# Shaping a minibinder against the M160 SRCR domain

Target, an SRCR domain of human scavenger receptor cysteine-rich type 1 protein M160: LRLVNGDGPCSGTVEVKFQGQWGTVCDDGWNTTASTVVCKQLGCPFSFAMFRFGQAVTRHGKIWLDDVSCYGNESALWECQHREWGSHNCYHGEDVGVNCY

Starting minibinder, 85 residues: QLSNAARLAYDRALLPAIIKNLREALRAARRQPRLSKRMVRQLEETIAVAEEKLREMPPSEETRRRREEVRALIQQLADVVREKQ

The two are predicted to dock like this:
Amino acid sequence: LRLVNGDGPCSGTVEVKFQGQWGTVCDDGWNTTASTVVCKQLGCPFSFAMFRFGQAVTRHGKIWLDDVSCYGNESALWECQHREWGSHNCYHGEDVGVNCY
Amino acid sequence: QLSNAARLAYDRALLPAIIKNLREALRAARRQPRLSKRMVRQLEETIAVAEEKLREMPPSEETRRRREEVRALIQQLADVVREKQ
Repeated sequence: LRLVNGDGPCSGTVEVKFQGQWGTVCDDGWNTTASTVVCKQLGCPFSFAMFRFGQAVTRHGKIWLDDVSCYGNESALWECQHREWGSHNCYHGEDVGVNCY
Repeated sequence: QLSNAARLAYDRALLPAIIKNLREALRAARRQPRLSKRMVRQLEETIAVAEEKLREMPPSEETRRRREEVRALIQQLADVVREKQ
């Protein structure tokens, strides 16, 4: 798990590594509970873990996760419920970004 | 339970982050001639979480100006969401 193209290590587009490749997460069903799991997993602040607006749509590559649903106690994002890896109906304009505060 | 000093320090650090995130959201919403359903959903959740955080904060003179700014940004964002649906 990493955040890229943000204002620092705790801000940016969410990427997960699967089968040796980094890919993004689609924002279908995404809420602050999932953002909190991301921020916690990275060791970032999570008191105000929020969806990041204003990302540039210039990403290419895989979209790994869609319909992510978290209880909030997961230690890793992929432990939340989600569609099969690589299964989605999205494009990169729907990639999730987070701000961790 | 946090001491009063620890709570004020927490609120003082949190308010600039809320303001920054609300300004980013407002800027993104204003750039769009219309808002998609998914963007409306994300904007509405952003408003709801900011309102909840503000509600949890005890009033203090030290945070008054920034709390007022958060309320103003929430109202502006809610207005844009209504206008561009």

The target site combines a hydrophobic surface (Phe48, Met50, Phe51, Phe53, Tyr101) with polar residues (Asn31, Thr32, Asn99) and acidic loop residues (Asp7, Asp27, Asp28, Glu94). The binder meets it with two helices and a loop. All structures and binding effects here are computed, not measured.

Each step starts from the running best, and its substitutions carry forward only if predicted affinity rises.

## The two helices

Step 1. What does L43A/V49I do in helix 2?

Prediction: Predicted affinity falls sharply. Binder Leu43 rests against target Phe53, which alanine hardly reaches. Ile49 keeps valine's contacts with target Phe48 and Met50 and adds Thr32. Lost hydrophobic packing is a plausible cause, but the two substitutions cannot be separated.

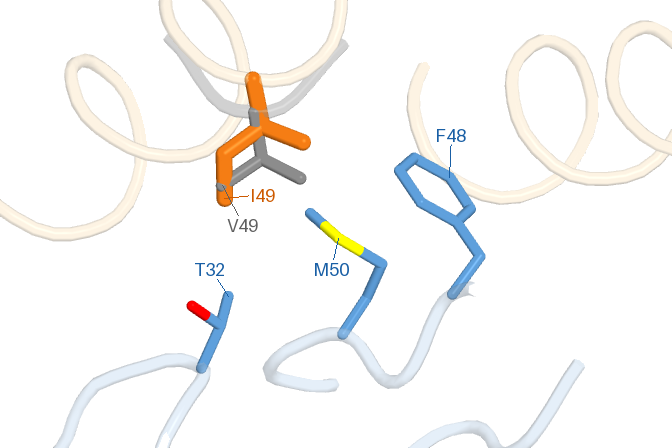
V49I, with the old side chain gray, the new one orange, and target Thr32, Phe48 and Met50 blue. The close-ups each come from a single predicted structure, whose polar contacts are dashed; the discussion ignores those that don't recur across predictions.

Step 2. How does E45N fare on the same helix?

Prediction: Predicted affinity falls. Binder Glu45 lies against target Asn31 and Thr32 and hydrogen-bonds to the Thr32 backbone. The shorter asparagine only grazes both, suggesting that reach matters here.

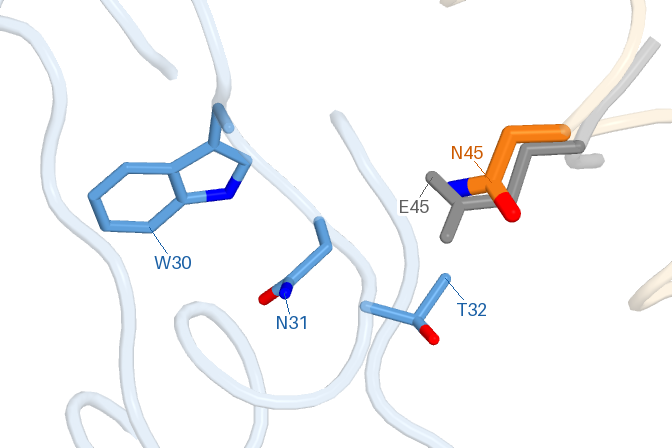
E45N beside target Trp30, Asn31 and Thr32.

Step 3. What follows from E24Q in helix 1?

Prediction: Predicted affinity holds about level. Glutamine keeps the hydrogen bond to target Asn99 and removes a negative charge near target Asp7. That repulsion apparently costs little.

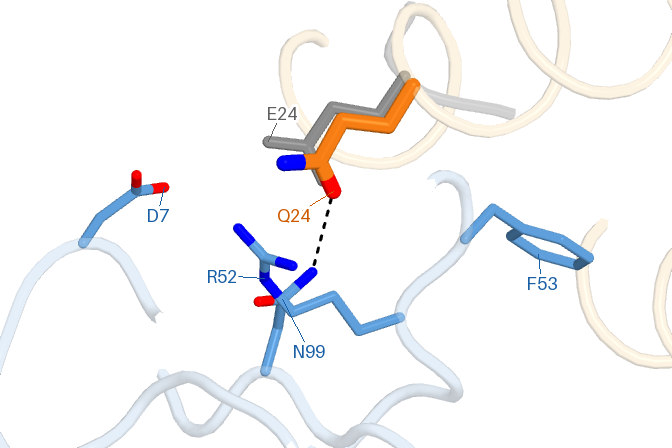
E24Q with target Asp7, Arg52, Phe53 and Asn99.

Step 4. What about A17N, also in helix 1?

Prediction: Here predicted affinity falls. Asparagine touches target Tyr101 as alanine does, but binder Asn21 loses its contact with target Phe48 and its hydrogen bond to Asn99. A polar amide may be ill suited to these aromatic surroundings.

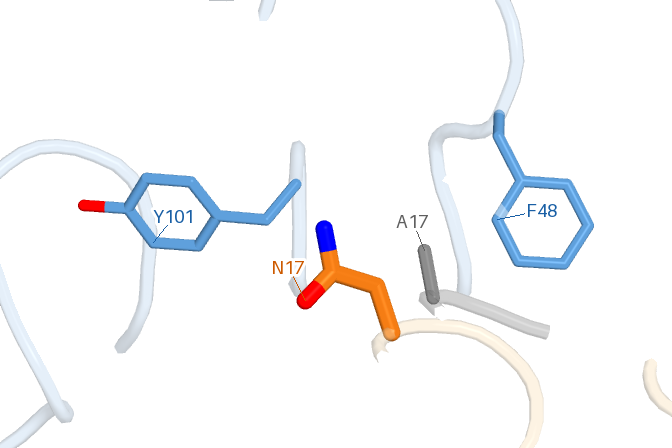
A17N near target Phe48 and Tyr101.

## The binder loop and the helix faces

Step 5. What happens with A9E/A13G in the loop?

Prediction: Predicted affinity rises, making this the running best. Neither position has a lasting contact with the target before or after, so the contacts do not explain the gain.

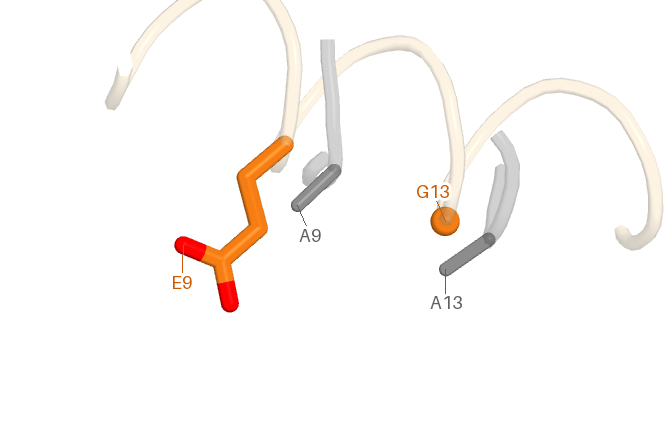
A9E/A13G, with no target residue near enough to draw.

Step 6. How does Y10K/A17F/Q42K compare?

Prediction: Predicted affinity rises slightly, and all three substitutions carry forward. Where binder Ala17 touches only target Tyr101, the broad ring of Phe17 also reaches Phe48, Met50, Asn99 and Cys100.

On helix 2, Lys42 keeps glutamine's packing against target Phe51 and Phe53 and hydrogen-bonds to the backbones of Asp27 and Trp30, bringing positive charge to an acidic loop. Binder position 10 trades contact with target Ser47 for a backbone hydrogen bond to Tyr101. Some packing is lost elsewhere, and no single substitution can take the credit.

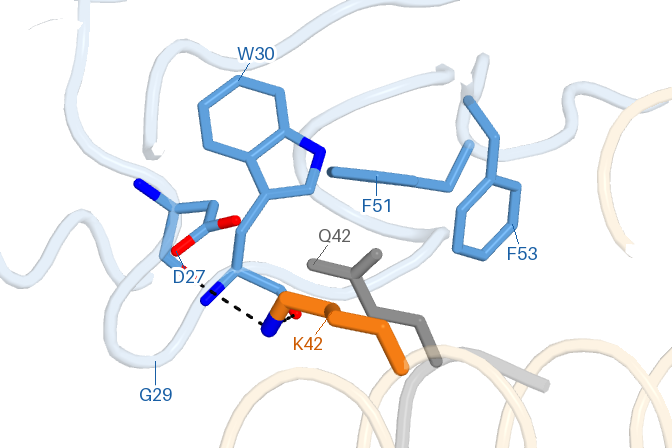
Q42K among target Asp27, Trp30, Phe51 and Phe53.

Step 7. What is the effect of E24Q/K37R/L43F?

Prediction: Predicted affinity scarcely moves. Binder Gln24 retains the bond to target Asn99, and position 37 stays off the interface. Phe43 meets target Phe53 as leucine does, with no evident benefit from the ring.

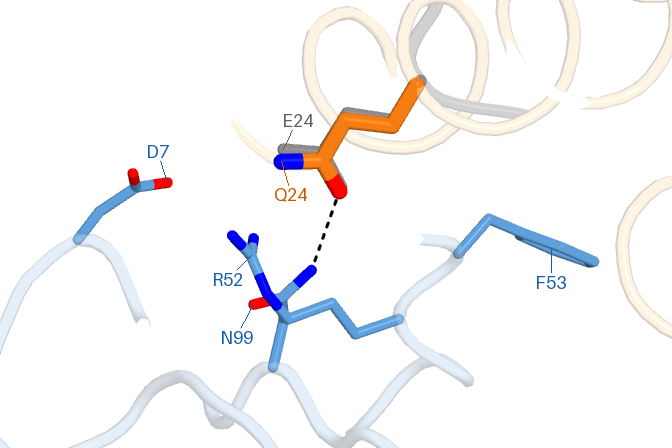
E24Q near target Asp7, Arg52, Phe53 and Asn99.

Step 8. What does E24Q do alone in this background?

Prediction: Again, predicted affinity stays about the same. Acid and amide both hydrogen-bond to target Asn99, and either seems acceptable.

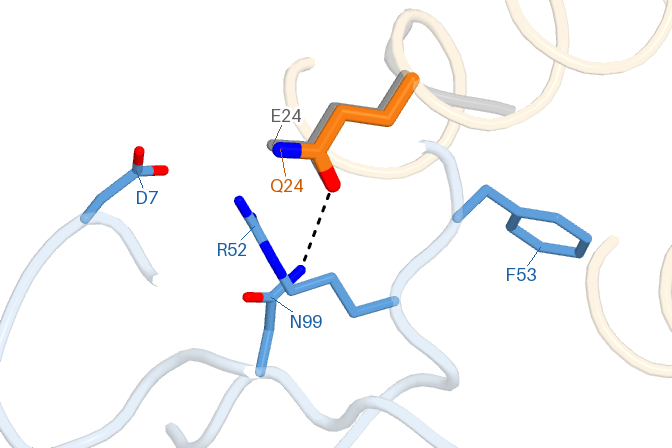
E24Q alongside target Asp7, Arg52, Phe53 and Asn99.

Step 9. How does M39L/E51R fare in helix 2?

Prediction: There is little change in predicted affinity. Leucine replaces methionine against target Phe53, one hydrophobic side chain for another. The charge reversal at binder position 51 occurs without any steady target contact.

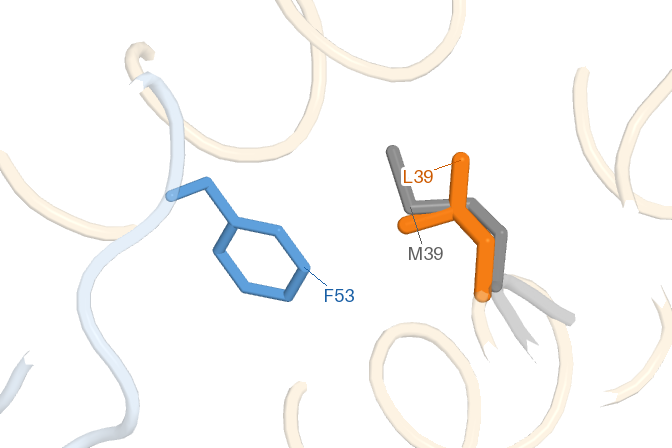
M39L beside target Phe53.

## The acidic loops and the Tyr101 edge

Step 10. What comes of L14M/R38H?

Prediction: Predicted affinity falls. In helix 1, Met14 keeps leucine's contacts with target Tyr101 but loses Phe48, while binder Phe17 loses target Phe48 and Met50. In helix 2, His38 exchanges arginine's salt bridge with target Glu94 for hydrogen bonds to Asp27 and Asp28. Either the thinner packing or the missing charge pair could be responsible.

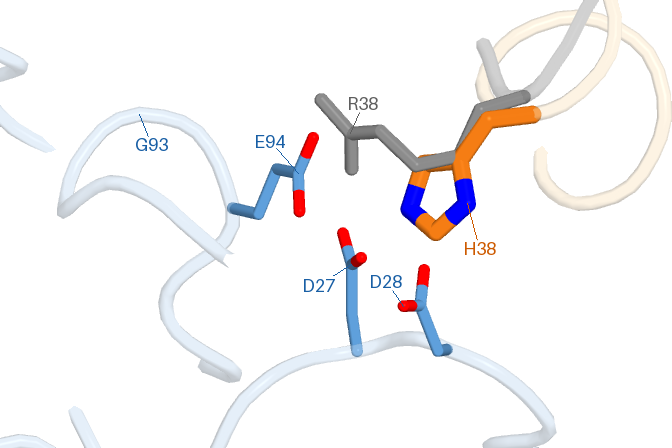
R38H with target Asp27, Asp28, Gly93 and Glu94.

Step 11. What about K10R/K20R/K53A?

Prediction: With these substitutions, predicted affinity falls. Binder Arg20 preserves the salt bridge to target Asp7, and binder Ala53 still touches target Phe48. However, binder positions 10 and 14 lose their backbone hydrogen bonds to target Tyr101. Binder Phe17 gains such a bond but leaves target Phe48 and Met50, a rearrangement that may account for the drop.

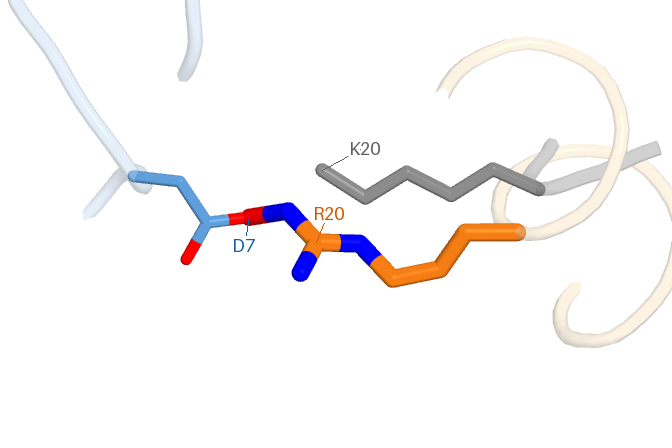
K20R beside target Asp7.

Step 12. What does G13P do in the loop?

Prediction: Predicted affinity rises, and Pro13 joins the running best. Like glycine, it only brushes target Tyr101, and binder Lys10 even loses its backbone bond to that residue. The contacts offer no explanation, though proline's restricted backbone might steady the loop leading into helix 1.

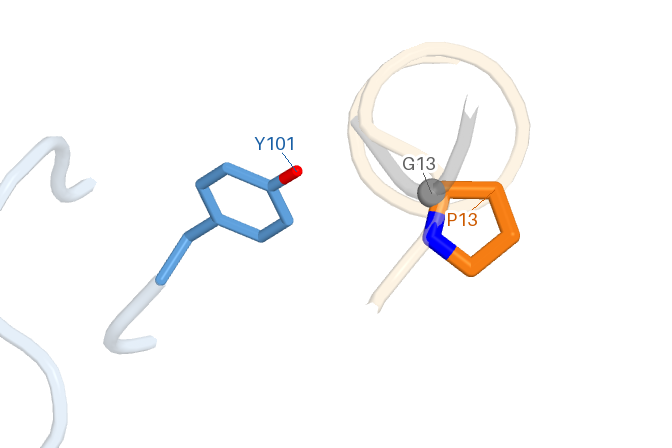
G13P near target Tyr101.

## The hydrophobic surface and its borders

Step 13. How does N21W fare in helix 1?

Prediction: Predicted affinity falls steeply. Binder Asn21 touches target Met50 and hydrogen-bonds to Asn99. Tryptophan gives up that bond, spreads over target Phe48, Met50 and Phe53, and bonds to the Phe51 backbone. Meanwhile, binder Leu14 loses target Tyr101 and binder Phe17 loses target Phe48. The bulky ring probably gains its contacts at its neighbors' expense.

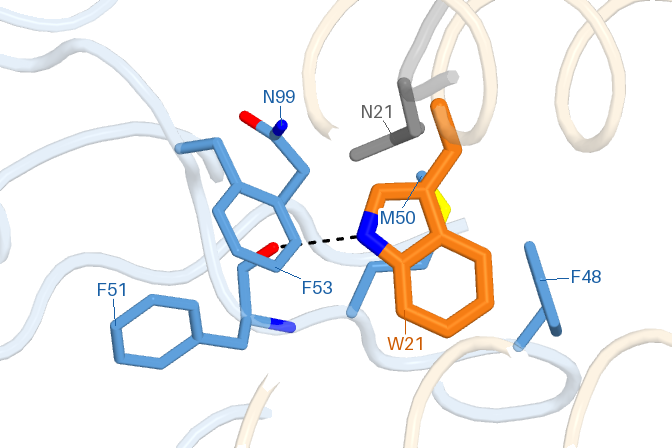
N21W among target Phe48, Met50, Phe51, Phe53 and Asn99.

Step 14. What follows from I18V/R38H/K42N?

Prediction: Predicted affinity is essentially unchanged. Binder position 18 remains at the fringe of target Phe48 and Met50. His38 replaces salt bridges to target Asp27, Asp28 and Glu94 with hydrogen bonds, while Asn42 bonds to Asp27 and still lies against target Phe51 and Phe53. Neutral polar partners seem adequate here, which casts some suspicion on L14M in step 10.

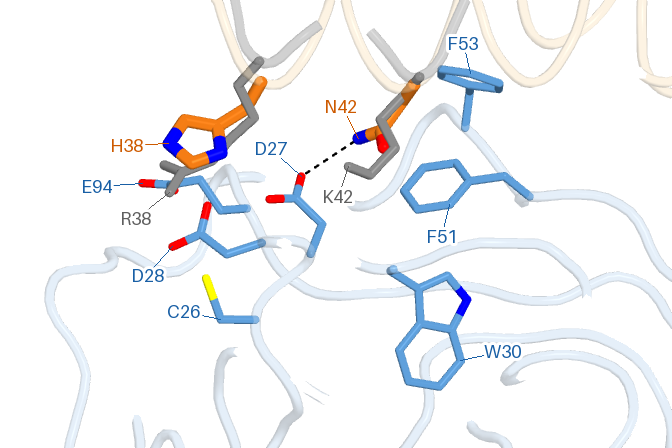
R38H/K42N with target Asp27, Asp28, Phe51, Phe53 and Glu94.

Step 15. What happens with P13G/K20R?

Prediction: Predicted affinity stays roughly level. Gly13 skims target Tyr101 as proline does, and the backbone bond from binder Lys10 returns. Binder position 20 loses its salt bridge to target Asp7. The contacts do not explain why undoing step 12 has no clear cost here, so proline's advantage may depend on context.

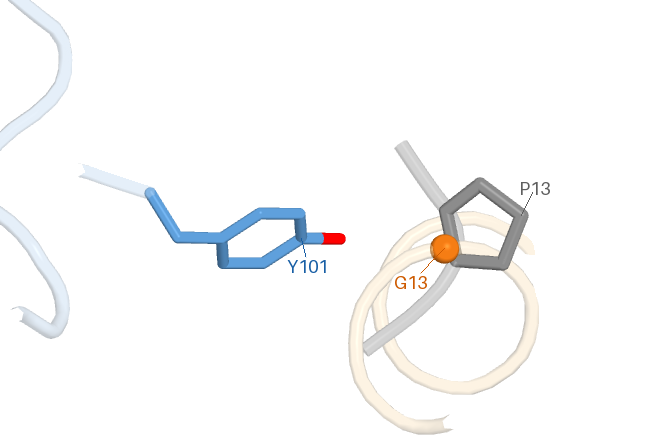
P13G near target Tyr101.

Step 16. How does K42R/K53A compare?

Prediction: Predicted affinity hardly shifts. Binder Arg42 forms a salt bridge with target Asp27 in place of lysine's bond to its backbone, keeping the packing against target Phe51 and Phe53. Binder Ala53 still meets target Phe48. Together with step 15, this points tentatively to K10R, or the combination, as the problem in step 11.

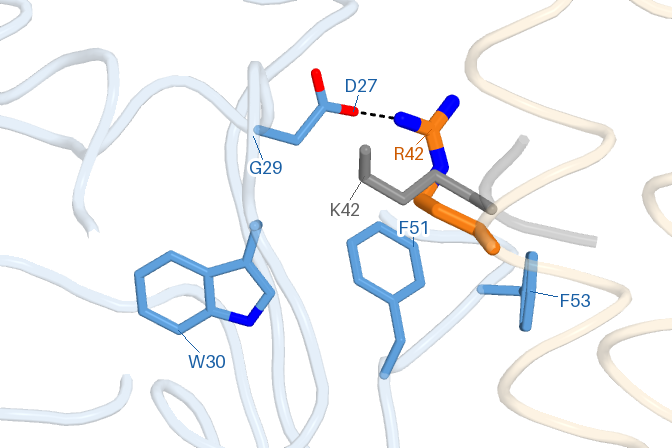
K42R among target Asp27, Trp30, Phe51 and Phe53.

Step 17. What is the effect of F17A/K42N/L43I?

Prediction: Predicted affinity falls a long way. Binder Ala17 retains target Phe48 and Tyr101 but loses Met50, Asn99 and Cys100, and binder Leu14 lets go of Tyr101. Asn42 makes the same contacts as in step 14, and Ile43 still touches target Phe53. Removing the Phe17 ring is the likeliest cause, although isoleucine's different shape may contribute.

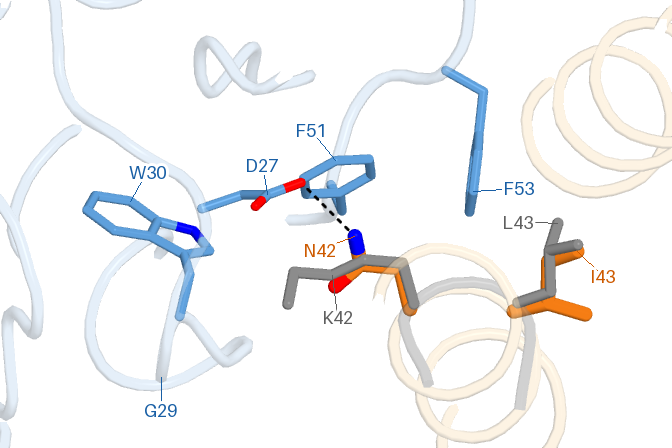
K42N/L43I with target Asp27, Trp30, Phe51 and Phe53.

Step 18. What does E45H do?

Prediction: Predicted affinity remains about the same. Histidine lacks glutamate's hydrogen bonds to target Thr32 but lies against Asn31, Thr32 and Phe51. Set beside asparagine in step 2, this suggests that staying in contact matters more than carrying a negative charge.

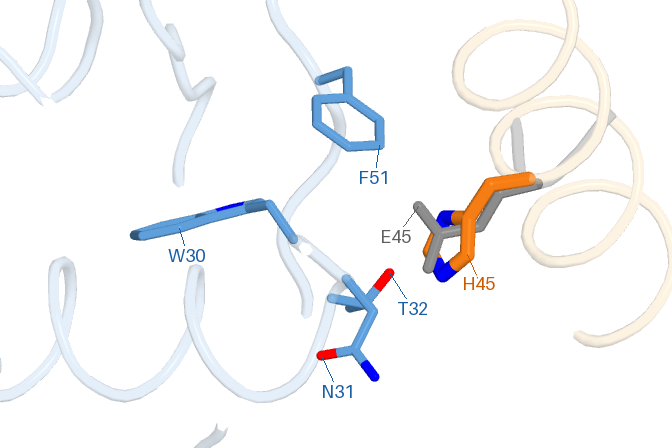
E45H beside target Trp30, Asn31, Thr32 and Phe51.

## The whole interface

The overall best design comes from step 12 and carries A9E/Y10K/A13P/A17F/Q42K. Its predicted affinity is far above that of the start, and its interface is modelled with confidence.

Final sequence: QLSNAARLEKDRPLLPFIIKNLREALRAARRQPRLSKRMVRKLEETIAVAEEKLREMPPSEETRRRREEVRALIQQLADVVREKQ

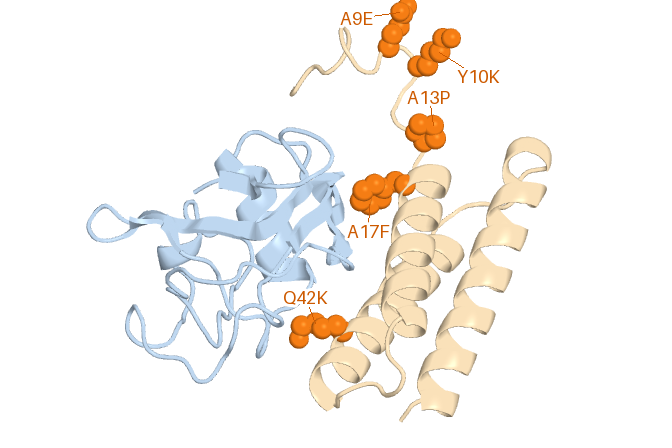
The final complex, with the target pale blue, the binder pale orange and side chains that differ from the start as orange spheres.

On helix 1, the predictions favor leucine at 14 and phenylalanine at 17, together covering target Phe48, Met50 and Tyr101. A compact Asn21 and either glutamate or glutamine at 24 supply hydrogen bonds to target Asn99. Proline at 13 in the preceding loop can help despite making little contact.

On helix 2, they favor sizeable hydrophobic side chains around target Phe53: methionine or leucine at 39, and leucine or phenylalanine at 43. Binder positions 38 and 42 suit positive or hydrogen-bonding side chains facing the acidic loops, while 45 appears to need enough reach to meet target Asn31 and Thr32.

The predictions argue against tryptophan at binder position 21 and asparagine at 17 or 45. Less certainly, because the substitutions come in groups, they also discourage shrinking Phe17 or Leu43 to alanine, or disturbing how Leu14 and Phe17 sit on the target.